# Designing a minibinder against a bacterial pyrophosphokinase

The target is 2-amino-4-hydroxy-6-hydroxymethyldihydropteridine pyrophosphokinase from Gammaproteobacteria.

Target sequence: MNHAWLGIGSNVDPERNVRYAIDALRTAFPVIELSPLYRSRAVGFEGADFINLVAGVQTAMTPLELRTWLRNLEDNQGRDRGSPKFSNRVIDVDILLYDDTIMNHPDLVLPRPEILRFAHVLRPLADLSPDLAYPGDGRTIAELREWIALDESGLRPIDPGFLAWD

Starting binder sequence: MSEADRKFREQALKQIEGARKAGDVDPNELFFNILSLAPKNGADKELFREFKKEADEVIEEIESQ

Backbone model:
């Protein structure tokens, strides 16, 4: 079994779409844990607020098999995408990390570069796995979060009650 | 200013101005090039953050065209 970290986001009916994605992940990956959820507000740009979180799963799939499986999940859930230039995100589920793998495949780059560039990825990942070493760097996620100091002021923690954990 | 700080400033500026003159940038590549130049164990995280901000501005300029 391998450990994967998944970045999850939606800005289209995000509570419903995040819930559906989480339910699918729970069915496919019985060993799963979730970060705190965040609403991400961007003043002055087009699009609704996002909900973002990170999930940790255990899987027997390879990185590329997992990517294909996640793409199929997105396609099944995202067939209502019709926006022009600024694509709405019905659901995105991206592989952020897969064990300590460093990969530069045309279809998948690991660690996902956006981890260190965007607070809506880095903050929930740091909440979930602060002591995880960033592959190839030698620092932990928590150390990198503090050192880079991405602007987190647009993130607001939200109540996960809509996920229906019962 | 330390010799390490001077080298970092010189190299980071070169990366940023190169992207601006080309009118083209891979944002991930620029970010990680600057990150890899920064001293990891010094008090220089403020210097890295300064050049990250400049890099983000150049990315925005190019992408808004």
């Amino acid at each position: 079994m391998n450990h994967a970290w998944l970045g999850i986001g939606s800005n289209v009916d995000p509570e419903r779409n995040v819930r559906y994605a989480i339910d699918a992940l729970r069915t496919a990956f019985p060993v799963i844990e979730l970060s705190p959820l965040y609403r991400s507000r961007a003043v002055g740009f087009e699009g609704a607020d996002f909900i973002n979180l990170v999930a940790g799963v255990q899987t027997a799939m390879t990185p590329l098999e997992l990517r294909t499986w996640l793409r199929n999940l997105e396609d099944n859930q995202g067939r209502d995408r019709g926006s022009p230039k600024f694509s709405n995100r019905v659901i995105d589920v991206d592989i952020l990390l897969y064990d300590d793998t460093i990969m530069n495949h045309p279809d998948l780059v690991l660690p996902r570069p956006e981890i260190l560039r965007f607070a809506h990825v880095l903050r929930p990942l740091a909440d979930l796995s602060p002591d995880l070493a960033y592959p190839g760097d030698g620092r932990t996620i928590a150390e990198l979060r503090e050192w880079i100091a991405l602007d987190e002021s647009g993130l607001r923690p939200i109540d996960p009650g809509f996920l229906a954990w019962d | 200013m330390s010799e390490a700080d001077r080298k970092f400033r010189e190299q980071a500026l070169k990366q940023i101005e190169g992207a601006r003159k080309a009118g083209d940038v891979d944002p991930n590549e620029l970010f990680f090039n600057i990150l890899s130049l920064a001293p990891k164990n010094g008090a220089d995280k403020e210097l890295f953050r300064e050049f990250k901000k400049e890099a983000d501005e150049v990315i925005e300029e190019i992408e808004s065209q």

All structures and effects on binding described here are computed, so they are plausible guesses rather than measurements.

## Helices 2 and 3 against the target

The starting design is the first baseline, the best design so far. In its helix 2, P39 only grazes the target's W147. What does P39E do?

Prediction: The modelled interface improves, and this variant becomes the baseline. E39 forms a salt bridge with the target's R139 and rests against W147. The pose shifts, and the binder's N28 trades hydrogen bonds with target residues E114 and R117 for one with the backbone of P111. Charge pairing probably contributes, and removing a proline may also steady the helix.

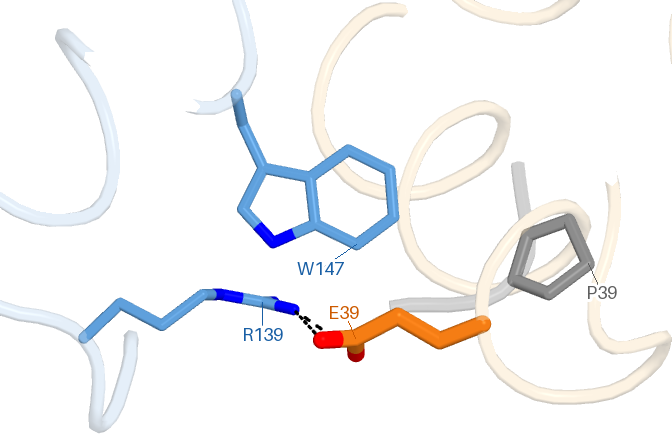
P39E beside target residues R139 and W147, with the old side chain gray, the new one orange and the target's residues blue. Here and below, any dashes link polar atoms that lie close in one sampled model; a bond that most other predictions lack is treated as absent in the text.

In helix 3, the binder's R49 hydrogen-bonds to the backbone of the target's E146 and W147 and lies against I148 and A149. How does R49Q fare?

Prediction: Predicted binding is weaker, so R49 stays. Glutamine keeps the W147 bond and the I148 contact but loses E146 and A149. A target helix ends here, and its exposed carbonyls probably suit a long, positive hydrogen-bond donor better than a shorter, neutral one.

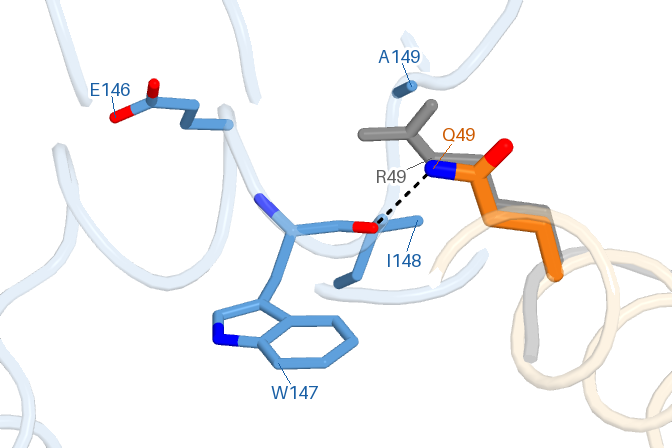
R49Q with target residues E146, W147, I148 and A149.

Back in helix 2, the binder's E29 has no lasting target contact, while F32 sits against the target's L116, Y134, D137 and L144. What comes of E29V+F32L?

Prediction: This variant is superior by the score, and both mutations join P39E in the baseline. V29 also stays clear of the target, and L32 keeps the old contacts except L144. Meanwhile the binder's S36 gains a hydrogen bond to the target's R139, and N28 settles against Y134. A smaller hydrophobic side chain may let the helix seat better, but neither mutation is tested alone, so the credit cannot be divided.

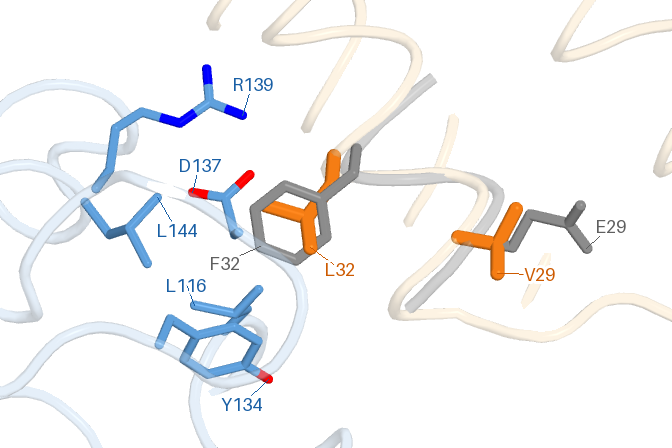
E29V+F32L with target residues L116, Y134, D137, R139 and L144.

In this baseline, the binder's R49 still bonds to the backbone of the target's E146 and W147 and touches A149. What does R49Q do in this setting?

Prediction: Predicted affinity decreases sharply, and the baseline stands. Q49 bonds to the backbone of W147 and I148, again losing E146 and A149. This suggests that arginine's reach and charge matter more than simply having backbone hydrogen bonds.

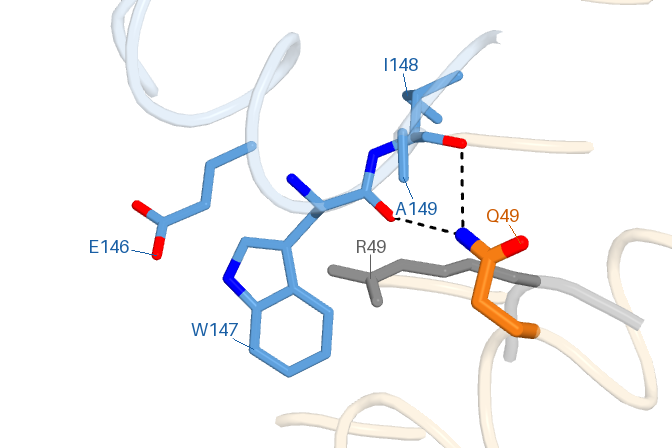
R49Q near E146, W147, I148 and A149 of the target.

## The leucines of helix 2

The binder's L32 lies against the target's L116, Y134 and D137. What is the effect of L32D?

Prediction: The mutation is predicted to be very harmful and is dropped. No reliable bound arrangement emerges, so there are no new contacts to read. Aspartate would put a charge against the nonpolar surfaces of L116 and Y134 and near the negative D137, both likely to be costly.

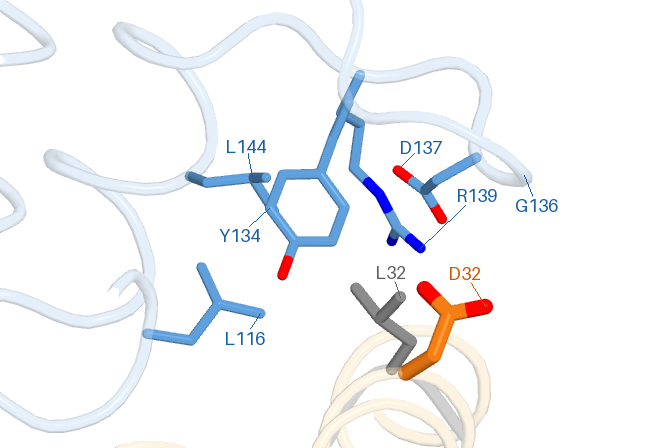
L32D laid onto the baseline's pose, among target residues L116, Y134, G136, D137, R139 and L144.

One turn along, the binder's L35 rests on the target's R139 and W147. How does L35D compare?

Prediction: It is far inferior by the score, and L35 is kept. The variant cannot be placed on the target with confidence. Although aspartate could in principle pair with R139, this position probably needs a nonpolar side chain to cover the W147 ring and the hydrocarbon part of the arginine.

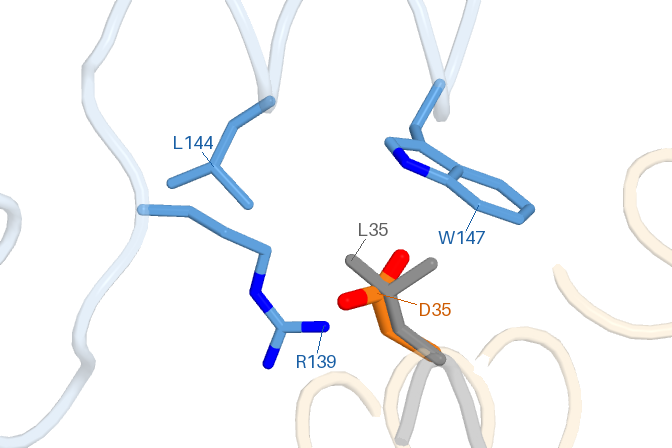
L35D superimposed on the baseline's pose, with target residues R139, L144 and W147.

## Around the target's W147 and R117

The binder's K14, in helix 1, makes no steady contact with the target, while R49 holds the backbone of the target's E146 and W147. What happens with K14A+R49Q?

Prediction: The modelled interface deteriorates greatly, and neither mutation is kept. A14 stays away from the target, and Q49 again bonds to the backbone of W147 and I148. The binder's A38 and E39 also lose their packing against W147. R49Q alone already causes a large predicted loss, and K14A does not rescue it.

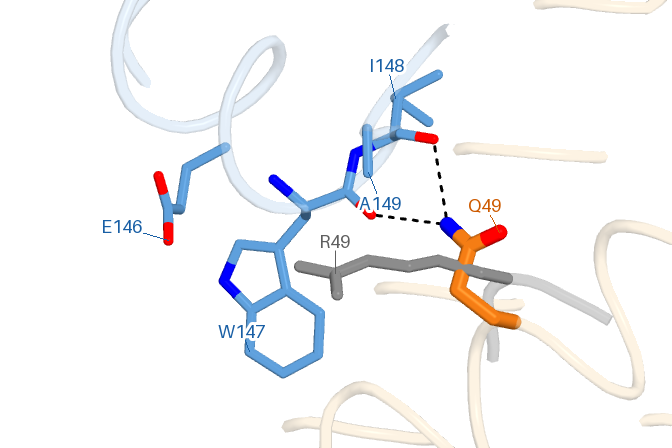
The R49Q site of K14A+R49Q, with target residues E146, W147, I148 and A149.

In helix 3, the binder's F48 presses against the target's W147 and I148. What does F48M change?

Prediction: Predicted binding is much weaker, so F48 remains. Methionine touches only W147. The binder's L35 and R49 pick up contacts with I148, but its K45 loses a salt bridge with the target's E146. A broad, rigid ring probably fills this hydrophobic spot better than a flexible chain.

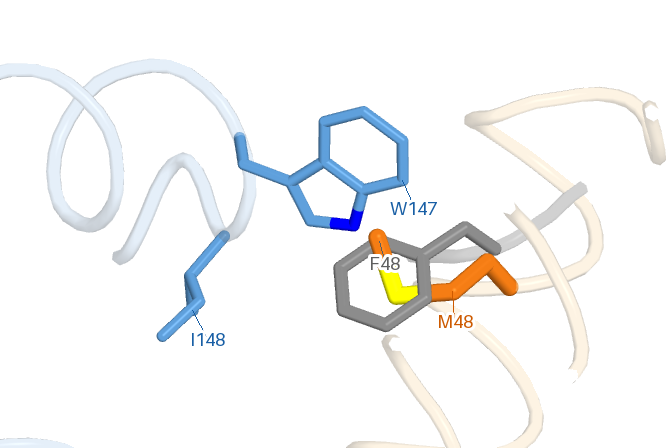
F48M next to target residues W147 and I148.

The binder's E39 now lies against the target's R139 and W147, with a salt bridge to the first and a hydrogen bond to the second. What follows from E39L?

Prediction: A large decrease in predicted affinity follows, and E39 stays. Leucine touches both residues but makes neither polar bond. The pose shifts, with the binder's N28 leaving the target's P111 and Y134 for E114 and R117, its partners in the starting design. Packing alone seems insufficient at position 39.

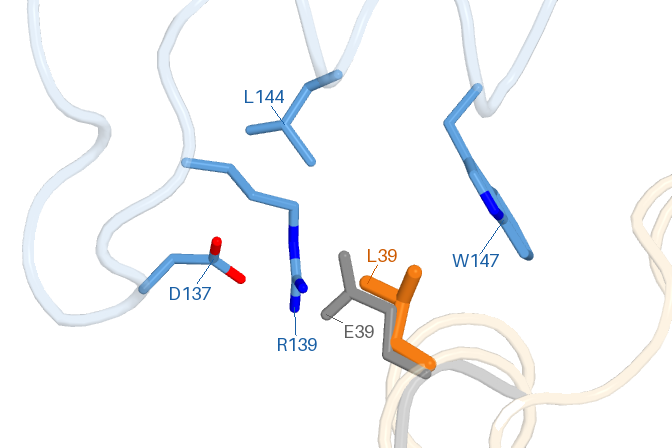
E39L with target residues D137, R139, L144 and W147, the old binder laid onto the new pose.

Near the end of helix 3, the binder's E63 forms a salt bridge with the target's R117. How does E63P fare?

Prediction: The variant is inferior by the score and is set aside. P63 has no persistent target contact, and the binder's D56 and E60 pair with R117 instead. Since the bridge is replaced, the contacts do not fully explain the loss; proline may disturb the end of the helix.

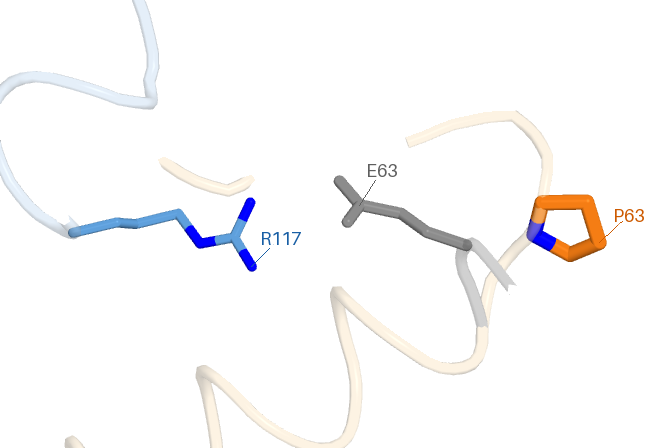
E63P and the target's R117.

## Along the face of helix 2

The binder's A38 touches the target's W147, and its neighbor E39 bonds to both R139 and W147. What is expected of A38V+E39F?

Prediction: Together the mutations are predicted to be very harmful, and the baseline is unchanged. No dependable pose is found. Phenylalanine cannot make glutamate's polar bonds, and branched valine may crowd W147 or strain the helix, though their separate effects are unknown.

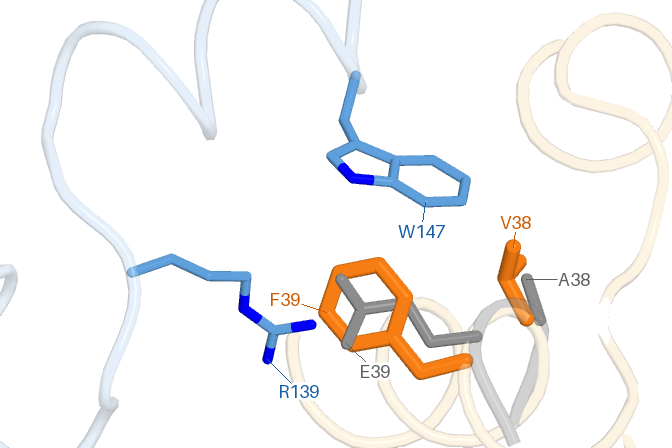
A38V+E39F laid onto the baseline's pose, with target residues R139 and W147.

The binder's N28 hydrogen-bonds to the target's P111 backbone and to Y134, which it also leans on, while L35 covers R139 and W147. What does N28L+L35F do?

Prediction: Predicted binding is far weaker, and both mutations are discarded. The binder's placement becomes uncertain. Leucine lacks asparagine's hydrogen-bonding amide, and phenylalanine may be too bulky at position 35, but either or both could be responsible.

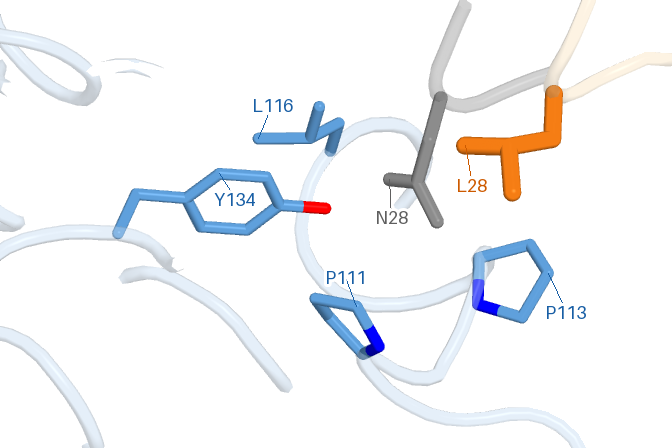
The N28L site of N28L+L35F, with target residues P111, P113, L116 and Y134.

## Helix 3 and the target's backbone

The binder's R49 meets the backbone of the target's E146 and W147, along with A149. How does R49E compare?

Prediction: Predicted affinity falls steeply, no trustworthy pose remains, and R49 is retained. Glutamate cannot donate hydrogen bonds to carbonyls, and its charge is probably unwelcome near E146 and the partially negative end of the target's helix.

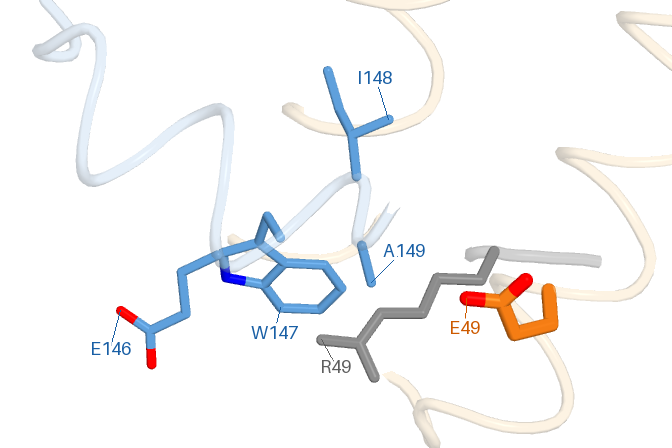
R49E with target residues E146, W147, I148 and A149.

Starting again from R49, with the same backbone bonds and A149 contact, what is the effect of R49F?

Prediction: This variant is far inferior by the score and is not carried forward. It too lacks a convincing bound arrangement. Phenylalanine offers bulk without a donor or a charge, which suggests that size cannot replace arginine's polar chemistry.

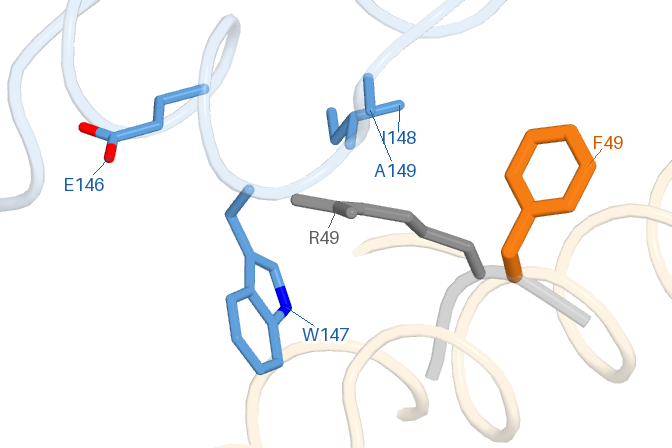
R49F beside the target's E146, W147, I148 and A149.

The binder's K45 forms a salt bridge with the target's E146 and lies on W147, one turn from R49 and its bonds to their backbone. What comes of K45A+R49H?

Prediction: The modelled interface deteriorates severely, so both original residues stay. A45 still touches W147 but has no salt bridge. H49 bonds to the backbone of W147 and I148, as glutamine does, and the pose shifts. Losing both links to E146 is a plausible cause, though neither mutation is isolated.

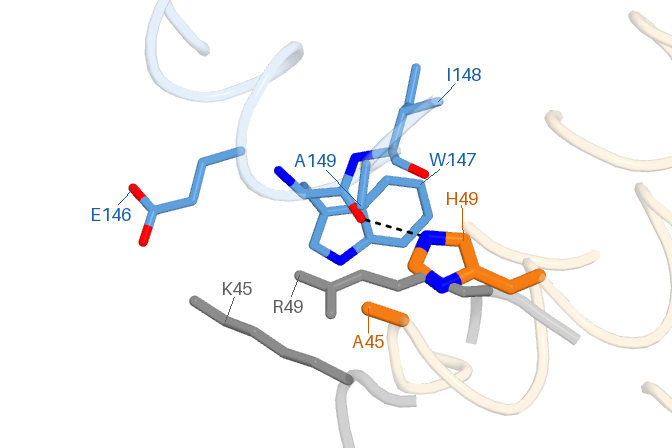
K45A+R49H with target residues E146, W147, I148 and A149.

## The target's arginines

The binder's E39 pairs with the target's R139 and hydrogen-bonds to W147, while E63 pairs with R117. What happens with E39Y+E63M?

Prediction: Predicted binding is much weaker, and the baseline holds. Y39 rests on R139 and bonds to the backbone of the target's D137, while M63 makes no stable contact. The pose shifts much as it does with E39L. Removing both salt bridges probably outweighs the new hydrogen bond, but the share of each mutation is unknown.

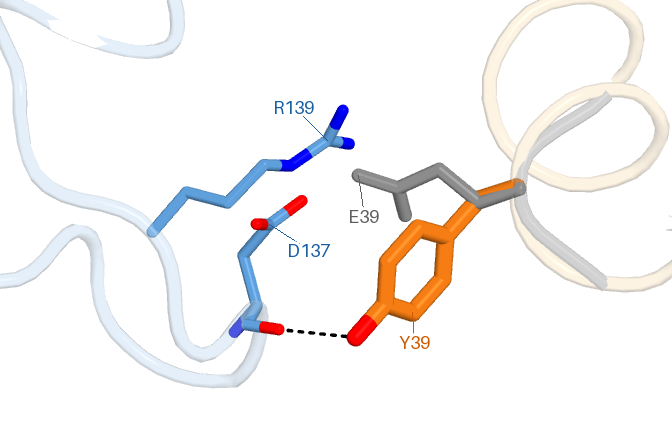
The E39Y site of E39Y+E63M with target residues D137 and R139, the old binder laid onto the new pose.

With the binder's E39 again bonded to the target's R139 and W147, what does E39K do?

Prediction: The mutation is predicted to be strongly harmful, and E39 is kept. Lysine touches R139, bringing two positive charges together, and loses W147. The binder's L35 also slips off W147. Repulsion in place of a salt bridge is the likely reason.

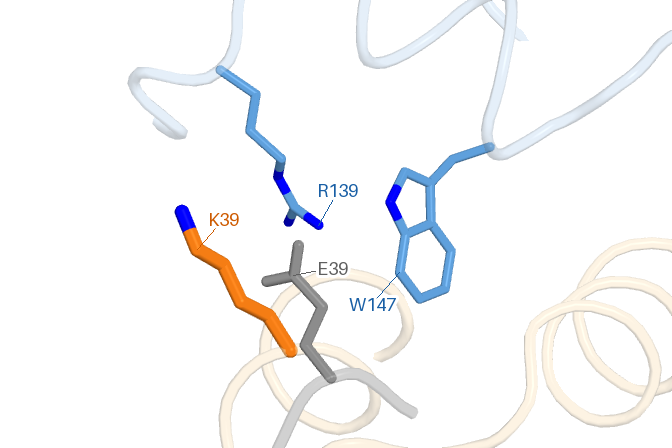
E39K with target residues R139 and W147.

## What the target wants from a binder

The best design carries E29V+F32L+P39E and is far superior to the start by the score, with a confidently modelled interface.

Final binder sequence: MSEADRKFREQALKQIEGARKAGDVDPNVLFLNILSLAEKNGADKELFREFKKEADEVIEEIESQ

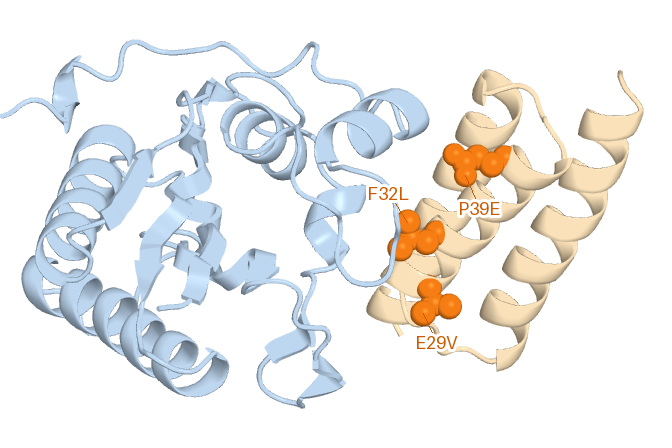
The whole final complex, with the target pale blue, the binder pale orange and the side chains that differ from the start as orange spheres.

The predictions favor a hydrophobic center on binder helices 2 and 3: F31 and L32 against the target's L116, and L35, A38 and F48 around its W147. Leucine suits positions 32 and 35, and an aromatic ring suits position 48.

Around that center, they favor glutamate at binder position 39 for the target's R139 and W147, and arginine at 49 for the backbone of E146 and W147. The binder's E63 pairs with R117, with a smaller predicted cost when changed to proline. Its N28 and K45 also make polar bonds worth keeping, although they are changed only alongside other mutations.

The predictions argue against aspartate at 32 or 35, methionine at 48, proline at 63, neutral or positive side chains at 39, and every tested replacement for arginine at 49.